The target is the large ribosomal subunit protein uL18c from Bathycoccaceae.

Target sequence: MTPKEAKRQQRHRKIRSKISGSSERPRISVYRSNQHVYVQVIDDENQKTIAALGTMSASVKAVIGSEEWKGKTVESAEQVGKMLGAVCVEKGITQAVFDRGGFLYHGRVKAIADGARAAGVAM

Starting nanobody, numbered sequentially along the chain: QVQLQESGGGLVQPGGSLRLSCAASGSISSALFSGWYRQAPGKQREQVATIYKNGKTDYADSVKGRFTISRDNAKNTVYLQMNSLKPEDTAVYYCNAAGRVSDIRFTISWGQGTQVTVSS

The predicted pose of the binder on its target:
Amino acid sequence: MTPKEAKRQQRHRKIRSKISGSSERPRISVYRSNQHVYVQVIDDENQKTIAALGTMSASVKAVIGSEEWKGKTVESAEQVGKMLGAVCVEKGITQAVFDRGGFLYHGRVKAIADGARAAGVAM
Amino acid sequence: QVQLQESGGGLVQPGGSLRLSCAASGSISSALFSGWYRQAPGKQREQVATIYKNGKTDYADSVKGRFTISRDNAKNTVYLQMNSLKPEDTAVYYCNAAGRVSDIRFTISWGQGTQVTVSS
């Protein structure tokens, strides 16, 4: 494990000491790498993963002629957030606590939260 | 193979109206959401409007009150009614839809785009 990942995990343990999810208000947990995002919806009370999605499940086809960065990770993160939020609403989940996973709340991490809110999940 | 086809673009004067249509083929009929994005020359693509499976809608601030997204599930078609059009609305408009592949896997399908030009 790299020193950078170890520090992220330490920050995440501190976040987790302050937040947890329930069946009524589950925890949306984010992980990101340079190339991908992954999100989970977790009921910590019952130790159950309610839903999970990654960028492979959010295939964003072609942005013709506009790419500074192929795959536009903020836009794709927003799509993942909207998908996750829509899945939550299908399951009757309209509120959640957001767990930034030891990452800063900006860019792709913020886009995931914004997408879930747009789909109808209060956070 | 799922395909989306936009139609209804064109040239219109400021203050005019257009209705865009996005017809889906294939297996995308129960999409988690579908919607419209636009891309103006030299700009990044931006969200315009989204309609979710449960009927909830969401709009970009710049189009609220002027644009209306709607869906006809029997025709597998999503519409964008664009009123009070401005030169700033000039862009290629793309529809998309989020389809379910499995319990945990989803895809986004995109159309090829339709040009909307608002000029005097």
């Amino acid at each position: 494990m790299t020193p950078k990942e170890a520090k992220r995990q330490q920050r995440h343990r501190k976040i987790r000491s302050k937040i947890s999810g329930s069946s009524e208000r589950p925890r949306i947990s984010v992980y990101r790498s340079n190339q991908h995002v992954y999100v989970q919806v977790i009921d910590d009370e019952n130790q159950k993963t309610i839903a999970a999605l990654g960028t492979m499940s959010a295939s964003v086809k072609a942005v013709i002629g506009s790419e500074e960065w192929k795959g536009k990770t903020v836009e794709s993160a927003e799509q993942v957030g909207k998908m996750l939020g829509a899945v939550c609403v299908e399951k009757g989940i309209t509120q959640a606590v957001f767990d930034r996973g030891g990452f800063l709340y900006h860019g792709r991490v913020k886009a995931i939260a914004d997408g879930a809110r747009a789909a109808g999940v209060a956070m | 193979q799922v395909q989306l086809q936009e139609s209804g673009g064109g040239l219109v004067q400021p203050g005019g109206s257009l209705r865009l249509s996005c017809a889906a083929s294939g297996s995308i009929s129960s999409a988690l959401f579908s919607g419209w994005y636009r891309q103006a020359p030299g700009k990044q693509r931006e969200q315009v409007a989204t309609i979710y499976k449960n009927g909830k809608t969401d709009y970009a601030d710049s189009v609220k009150g002027r644009f209306t997204i709607s869906r006809d599930n029997a025709k597998n078609t999503v519409y964008l009614q664009m009123n009070s059009l401005k030169p700033e609305d000039t862009a290629v408009y793309y529809c998309n839809a989020a389809g379910r592949v499995s319990d945990i896997r989803f895809t986004i399908s995109w159309g090829q785009g339709t040009q909307v030009t608002v000029s005097s």

All structures and binding effects here are computed, not measured.

Problem. In the binder, CDR2's D58 grazes target A118 and CDR3's N96 grazes target Q79. What do D58→T and N96→L do?

Solution. The pair is predicted to weaken binding, so the starting sequence remains the working design. T58 packs against target A118 and L96 against V63, but the binder shifts and its Y37 loses a hydrogen bond to target K82. The added nonpolar contact may not repay that loss.

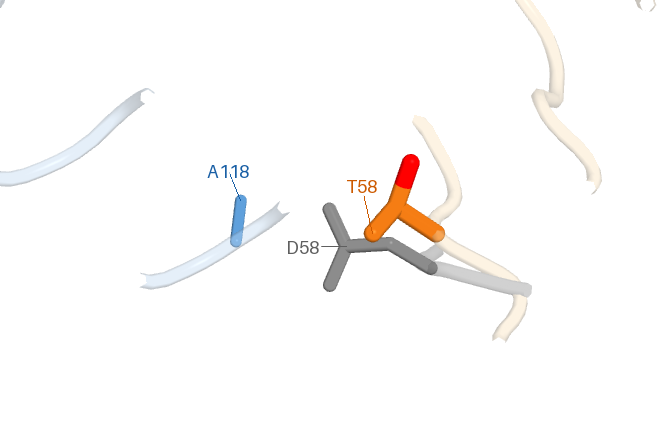
D58→T beside target A118, with the old side chain gray, the new one orange and target residues blue. Here and below, any dashes link polar atoms that lie close in one sampled model; some don't hold up in repeat predictions, and the text doesn't count them.

Problem. Binder R100 forms a salt bridge with target E90, and I108, also in CDR3, rests on target Q79 and M83. How do R100→L and I108→L fare?

Solution. They are predicted to be strongly deleterious, and the model finds no reliable binding arrangement. Leucine cannot pair with a carboxylate, so the missing salt bridge is a plausible cause, though the reshaped side chain at 108 may contribute.

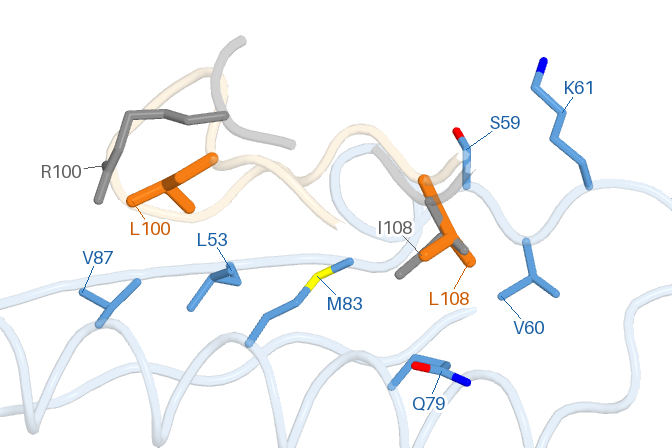
R100→L and I108→L overlaid on the earlier pose, near target residues including Q79, M83 and V87.

Problem. Binder T50 in CDR2 packs and hydrogen-bonds with target K82, while CDR3's A98 contacts target M83. What follows from T50→Q and A98→L?

Solution. This variant scores below the working design. L98 still meets target M83, but Q50 only brushes K82. As the binder moves, its Y37 loses the hydrogen bond to target K82 and its R45 the salt bridge to E75. Glutamine may be too long to reproduce threonine's hold.

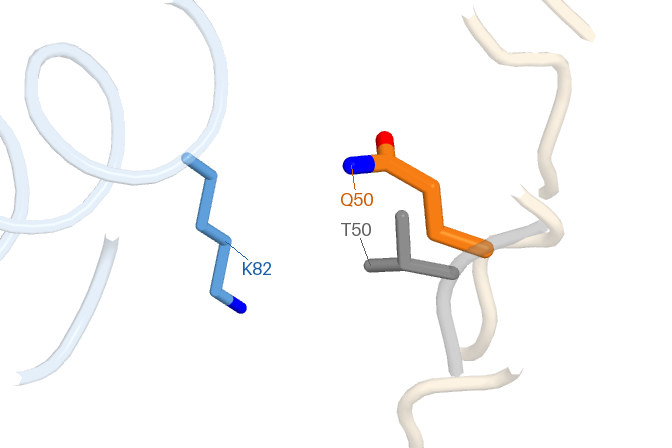
T50→Q beside target K82.

Problem. In the binder's CDR1, L32 lies against target M83, A86 and V87, and F33 against K82 and M83. What happens with L32→H and F33→V, plus N96→L near target Q79?

Solution. The combination is computed to be highly unfavorable, with no dependable pose. A polar histidine and a smaller valine probably cover this largely hydrophobic helix face poorly, although N96→L cannot be excluded as a cause.

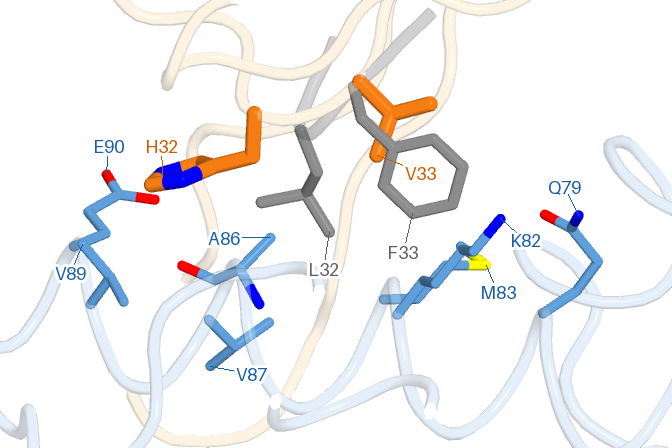
L32→H and F33→V near target K82, M83, A86 and V87.

Problem. Binder T50 holds target K82, and CDR3's I104 lightly touches target A52. What is the effect of T50→S with I104→R?

Solution. Binding is predicted to weaken. S50 has no stable contact, and R104 only skims target T49 and A52. The pose moves, again costing binder Y37 and R45 their bonds to target K82 and E75. Serine retains a hydroxyl, so threonine's shape may matter along with its polarity.

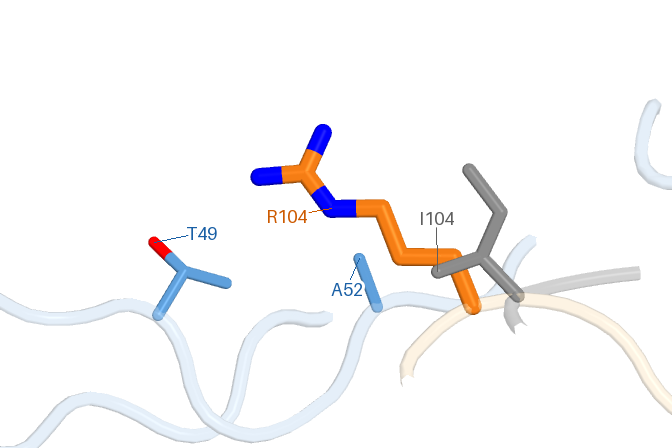
I104→R near target T49 and A52.

Problem. The ring of binder Y52, in CDR2, sits against target K82, A118 and A119. How does Y52→V perform alongside N96→G, at the position grazing target Q79?

Solution. The variant is far inferior by the score and cannot be placed with confidence. Valine probably cannot span the surface the ring covers, and glycine may also loosen the base of CDR3.

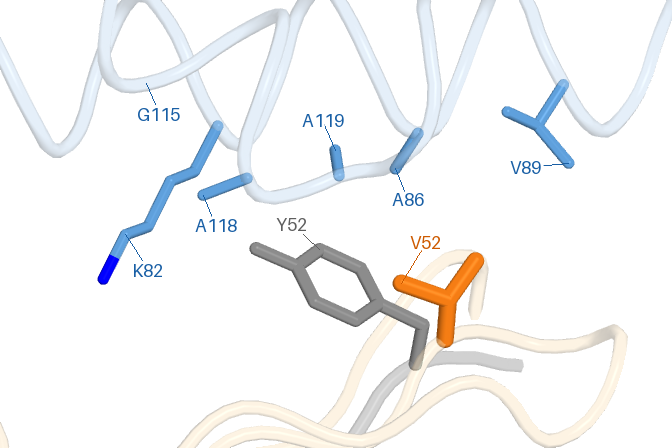
Y52→V near target K82, A118 and A119.

Problem. Binder K56 in CDR2 hydrogen-bonds to the backbone of target A118 and packs on A119 and G120. CDR3's F106 contacts target L53, M83 and V87. What do K56→N and F106→Y do?

Solution. Together they are predicted to be neutral, and the working design stays. In a shifted pose, Y106 keeps the same partners, while N56 makes no lasting contact. The lysine's contacts seem dispensable here, unless the substitutions offset each other.

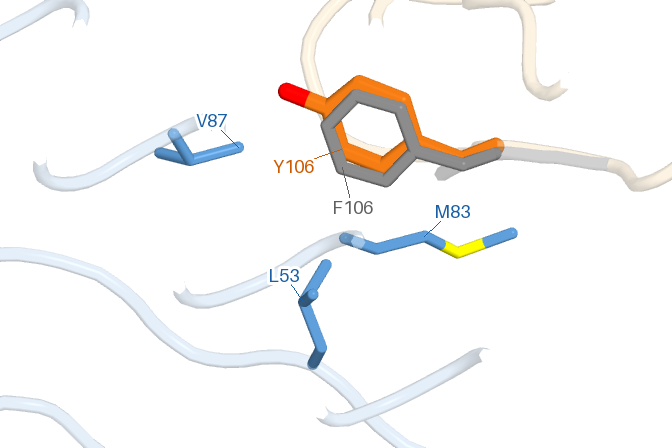
F106→Y by target L53, M83 and V87, with the old binder overlaid on the new pose.

Problem. Binder L32 covers target M83, A86 and V87, K56 reaches target A118 through G120, and CDR3's R105 grazes target S57. What comes of L32→W, K56→W and R105→N?

Solution. They are predicted to weaken binding greatly, leaving no trustworthy pose. The bulky tryptophans may crowd the target's surface, but there are no reliable contacts to show which substitution is responsible.

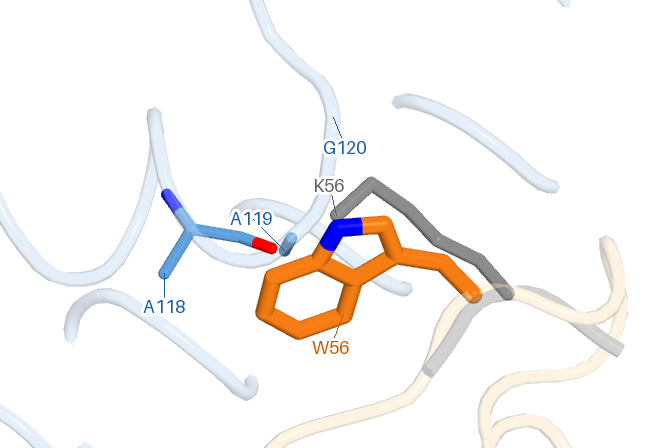
K56→W near target A118, A119 and G120.

Problem. Binder Y52 packs on target K82, A118 and A119, and F106 on L53, M83 and V87. Its neighbor T107 brushes target S59 and M83. How do Y52→Q, F106→W and T107→S compare?

Solution. The variant scores far below the working design, and its placement is uncertain. Glutamine offers no flat nonpolar face at 52, and tryptophan may be oversized at 106. Either could contribute.

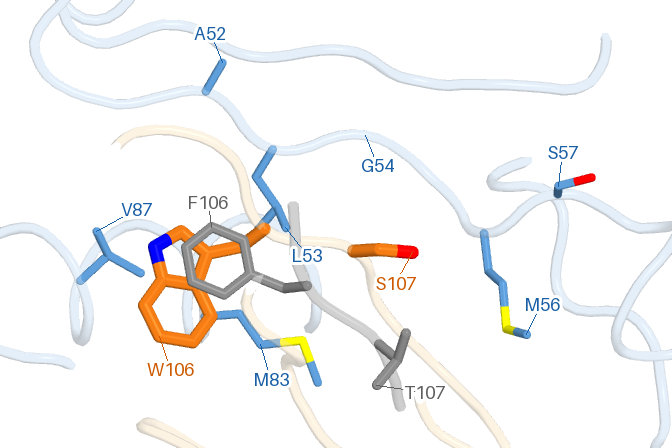
F106→W and T107→S near target L53, S57, M83 and V87.

Problem. Binder R105 sits at the edge of target S57, while F106 rests on target L53, M83 and V87. What about R105→E with F106→Y?

Solution. This pairing is predicted to be strongly deleterious. E105 grazes target S59, and Y106 retains M83 and V87 but loses L53. The shifted binder also gives up packing from its L32, Y52 and A98. Since Y106 appeared in a neutral variant, the charge reversal is the likelier cause, though its slight contact does not explain why.

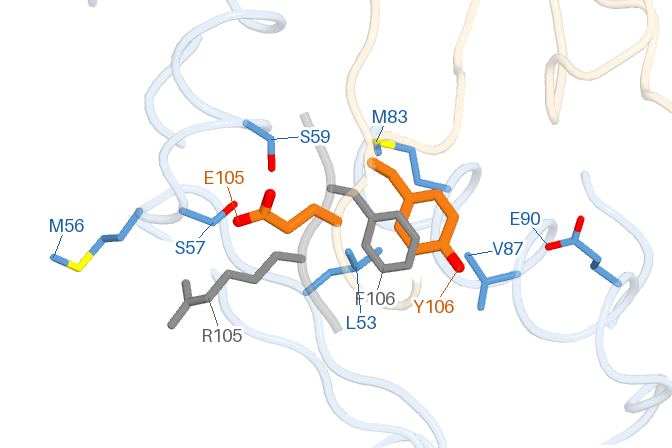
R105→E and F106→Y near target L53, S57, S59, M83 and V87.

Problem. Binder N96 scarcely reaches target Q79, whereas F106 lies against target L53, M83 and V87. What results from N96→R and F106→I?

Solution. The result is computed to be very unfavorable, and no convincing pose emerges. Isoleucine may not cover the ring's hydrophobic patch, and a long, charged arginine may fit badly at 96.

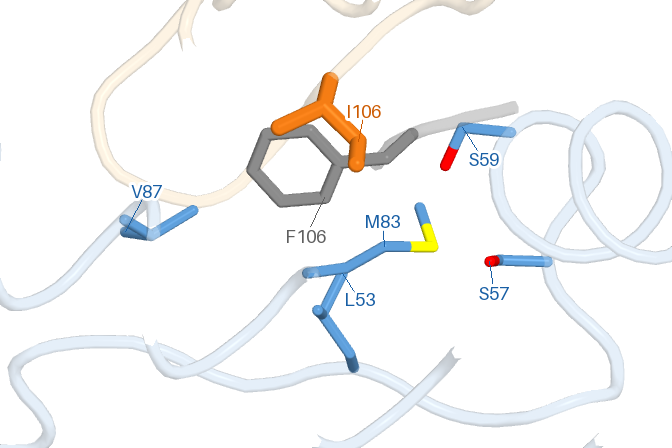
F106→I near target L53, M83 and V87.

Problem. Binder Y52 packs on target K82, A118 and A119, and K56 bonds to the backbone of target A118. What do Y52→F and K56→N do?

Solution. They are predicted to strengthen binding, and this variant becomes the working design. F52 keeps the tyrosine's partners, and N56 hydrogen-bonds to the backbone of target A119. In the adjusted pose, binder Q47 gains contact with target E78, while binder K53 loses its salt bridge to E90. The ring seems to be what position 52 needs, with the hydroxyl expendable, though neither substitution is tested alone.

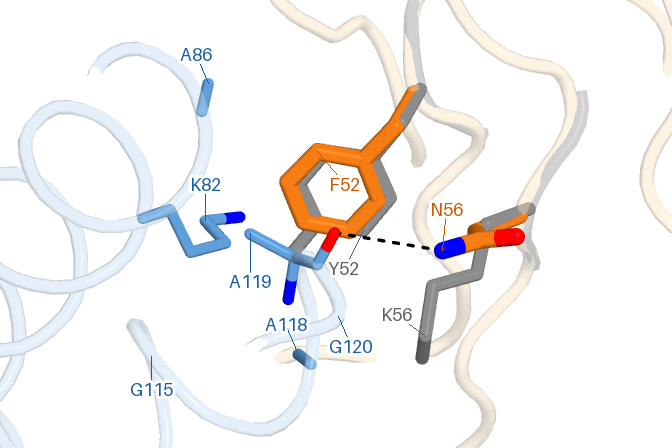
Y52→F and K56→N by target K82, A118 and A119, with the old binder overlaid on the new pose.

Problem. In this working design, binder A98 only grazes target M83, and I108 contacts target I64, Q79 and M83. How do A98→F and I108→V fare?

Solution. The pair is predicted to be beneficial and is carried forward. F98 spreads across target M83, A86 and V87, and as the binder shifts, V108 settles against target S59, A62 and V63. Binder L32 also gains packing on target V87 and E90. The ring plausibly fills space that alanine leaves empty, with the smaller valine perhaps accommodating it.

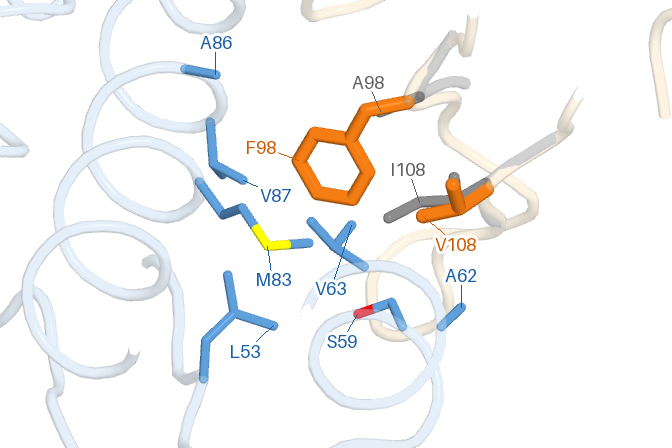
A98→F and I108→V by target S59, A62, V63, M83, A86 and V87, with the old binder overlaid on the new pose.

Problem. Binder F33 now packs on target M83 and A86. In CDR2, N54 contacts target V89 and bonds to the A119 backbone, and D58 forms a salt bridge with target K82. What follows from F33→S, N54→R and D58→E?

Solution. The variant is much inferior by the score. S33 only brushes target A62, R54 has no steady partner, and E58 pairs with target K61 instead of K82. Giving up both hydrophobic packing and a backbone hydrogen bond probably outweighs the replacement salt bridge.

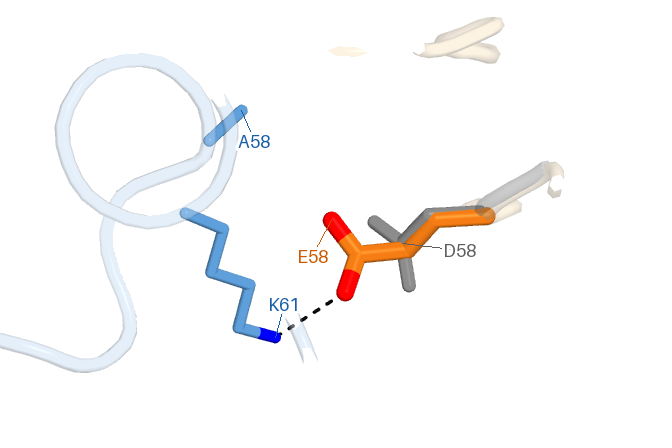
D58→E near target A58 and K61, with the old binder overlaid on the new pose.

Problem. Binder L32 touches target A86, V87 and E90, N56 bonds to the target's A119 backbone, and V108 lies on target S59, A62 and V63. What is the effect of L32→F, N56→T and V108→T?

Solution. Binding is predicted to weaken sharply. F32 keeps the leucine's partners, but T56 merely grazes target A118 and T108 retains only V63. The pose shifts, and binder Y37 and T50 gain hydrogen bonds to target K82. These apparently do not make up for the lost backbone bond and reduced packing.

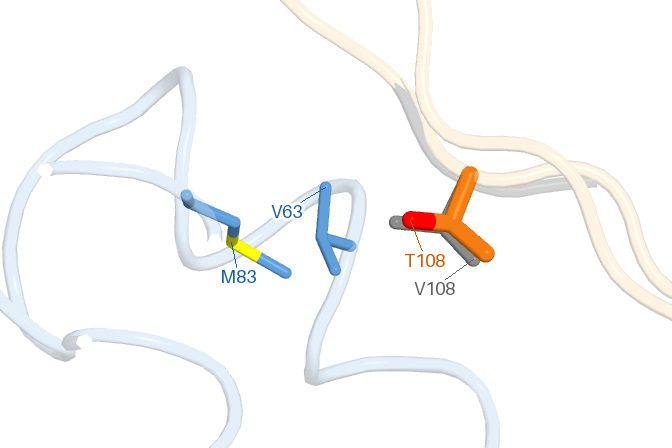
V108→T near target V63 and M83, with the old binder overlaid on the new pose.

Problem. Binder I28 in CDR1 has no stable target contact, F33 rests on target M83 and A86, and D58 pairs with target K82 and touches A118. What do I28→T, F33→L and D58→N do?

Solution. This variant scores above the working design and replaces it. T28 still lacks a steady contact, L33 packs on target K82 and M83, and N58 both packs and hydrogen-bonds with K82. Binder N56 switches its backbone partner from target A119 to A118. A neutral amide seems sufficient to hold the lysine, and leucine preserves hydrophobic cover, but the credit cannot be divided.

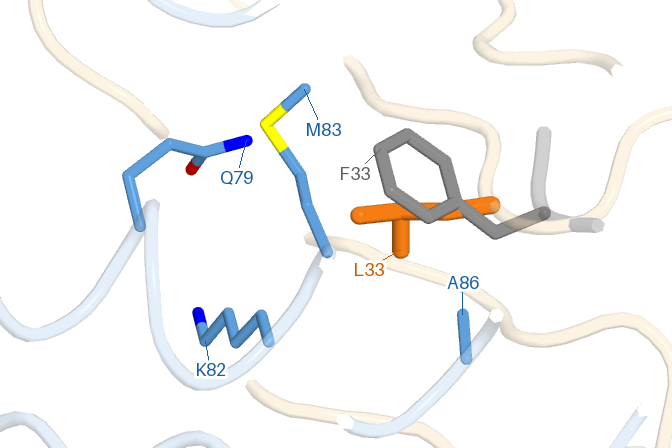
F33→L near target Q79, K82, M83 and A86.

This last variant is the best overall, with a confidently modelled interface and far stronger predicted binding than the start. It carries I28→T, F33→L, Y52→F, K56→N, D58→N, A98→F and I108→V.

Final sequence: QVQLQESGGGLVQPGGSLRLSCAASGSTSSALLSGWYRQAPGKQREQVATIFKNGNTNYADSVKGRFTISRDNAKNTVYLQMNSLKPEDTAVYYCNAFGRVSDIRFTVSWGQGTQVTVSS

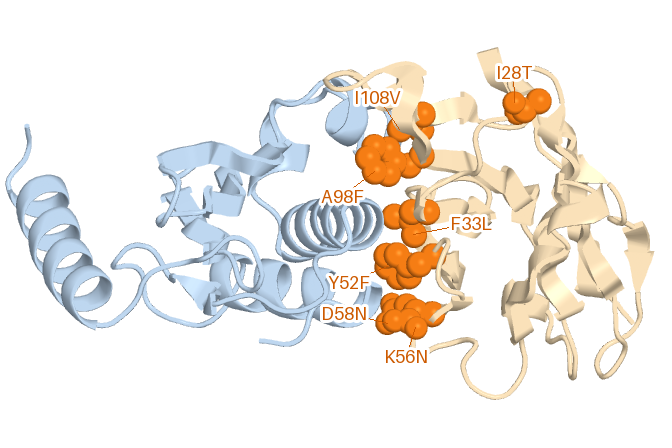
The final complex, with the target pale blue, the binder pale orange and side chains that differ from the start as orange spheres.

The predictions favor hydrophobic cover over target M83, A86 and V87, supplied by leucine at binder position 33 and aromatic rings at 52, 98 and 106. The ring at 52 also reaches target K82, A118 and A119. Valine suits binder position 108, against target S59, A62 and V63, where framework Y37 and W110 add packing on V63.

Around this core, the predictions favor well-placed polar groups. Binder N54 and N56 bond to the target backbone at A119 and A118, N58 and Q47 hold target K82, and Q44 bonds to K70. Binder R100 pairs with target E90, on which L32 also packs.

Because substitutions always come in combination, the cautions are tentative. The predictions disfavor variants that remove the ring at binder position 52, put tryptophan or isoleucine at 106, shrink 33 to valine or serine, or replace L32, T50, N54, N96, R100 or R105.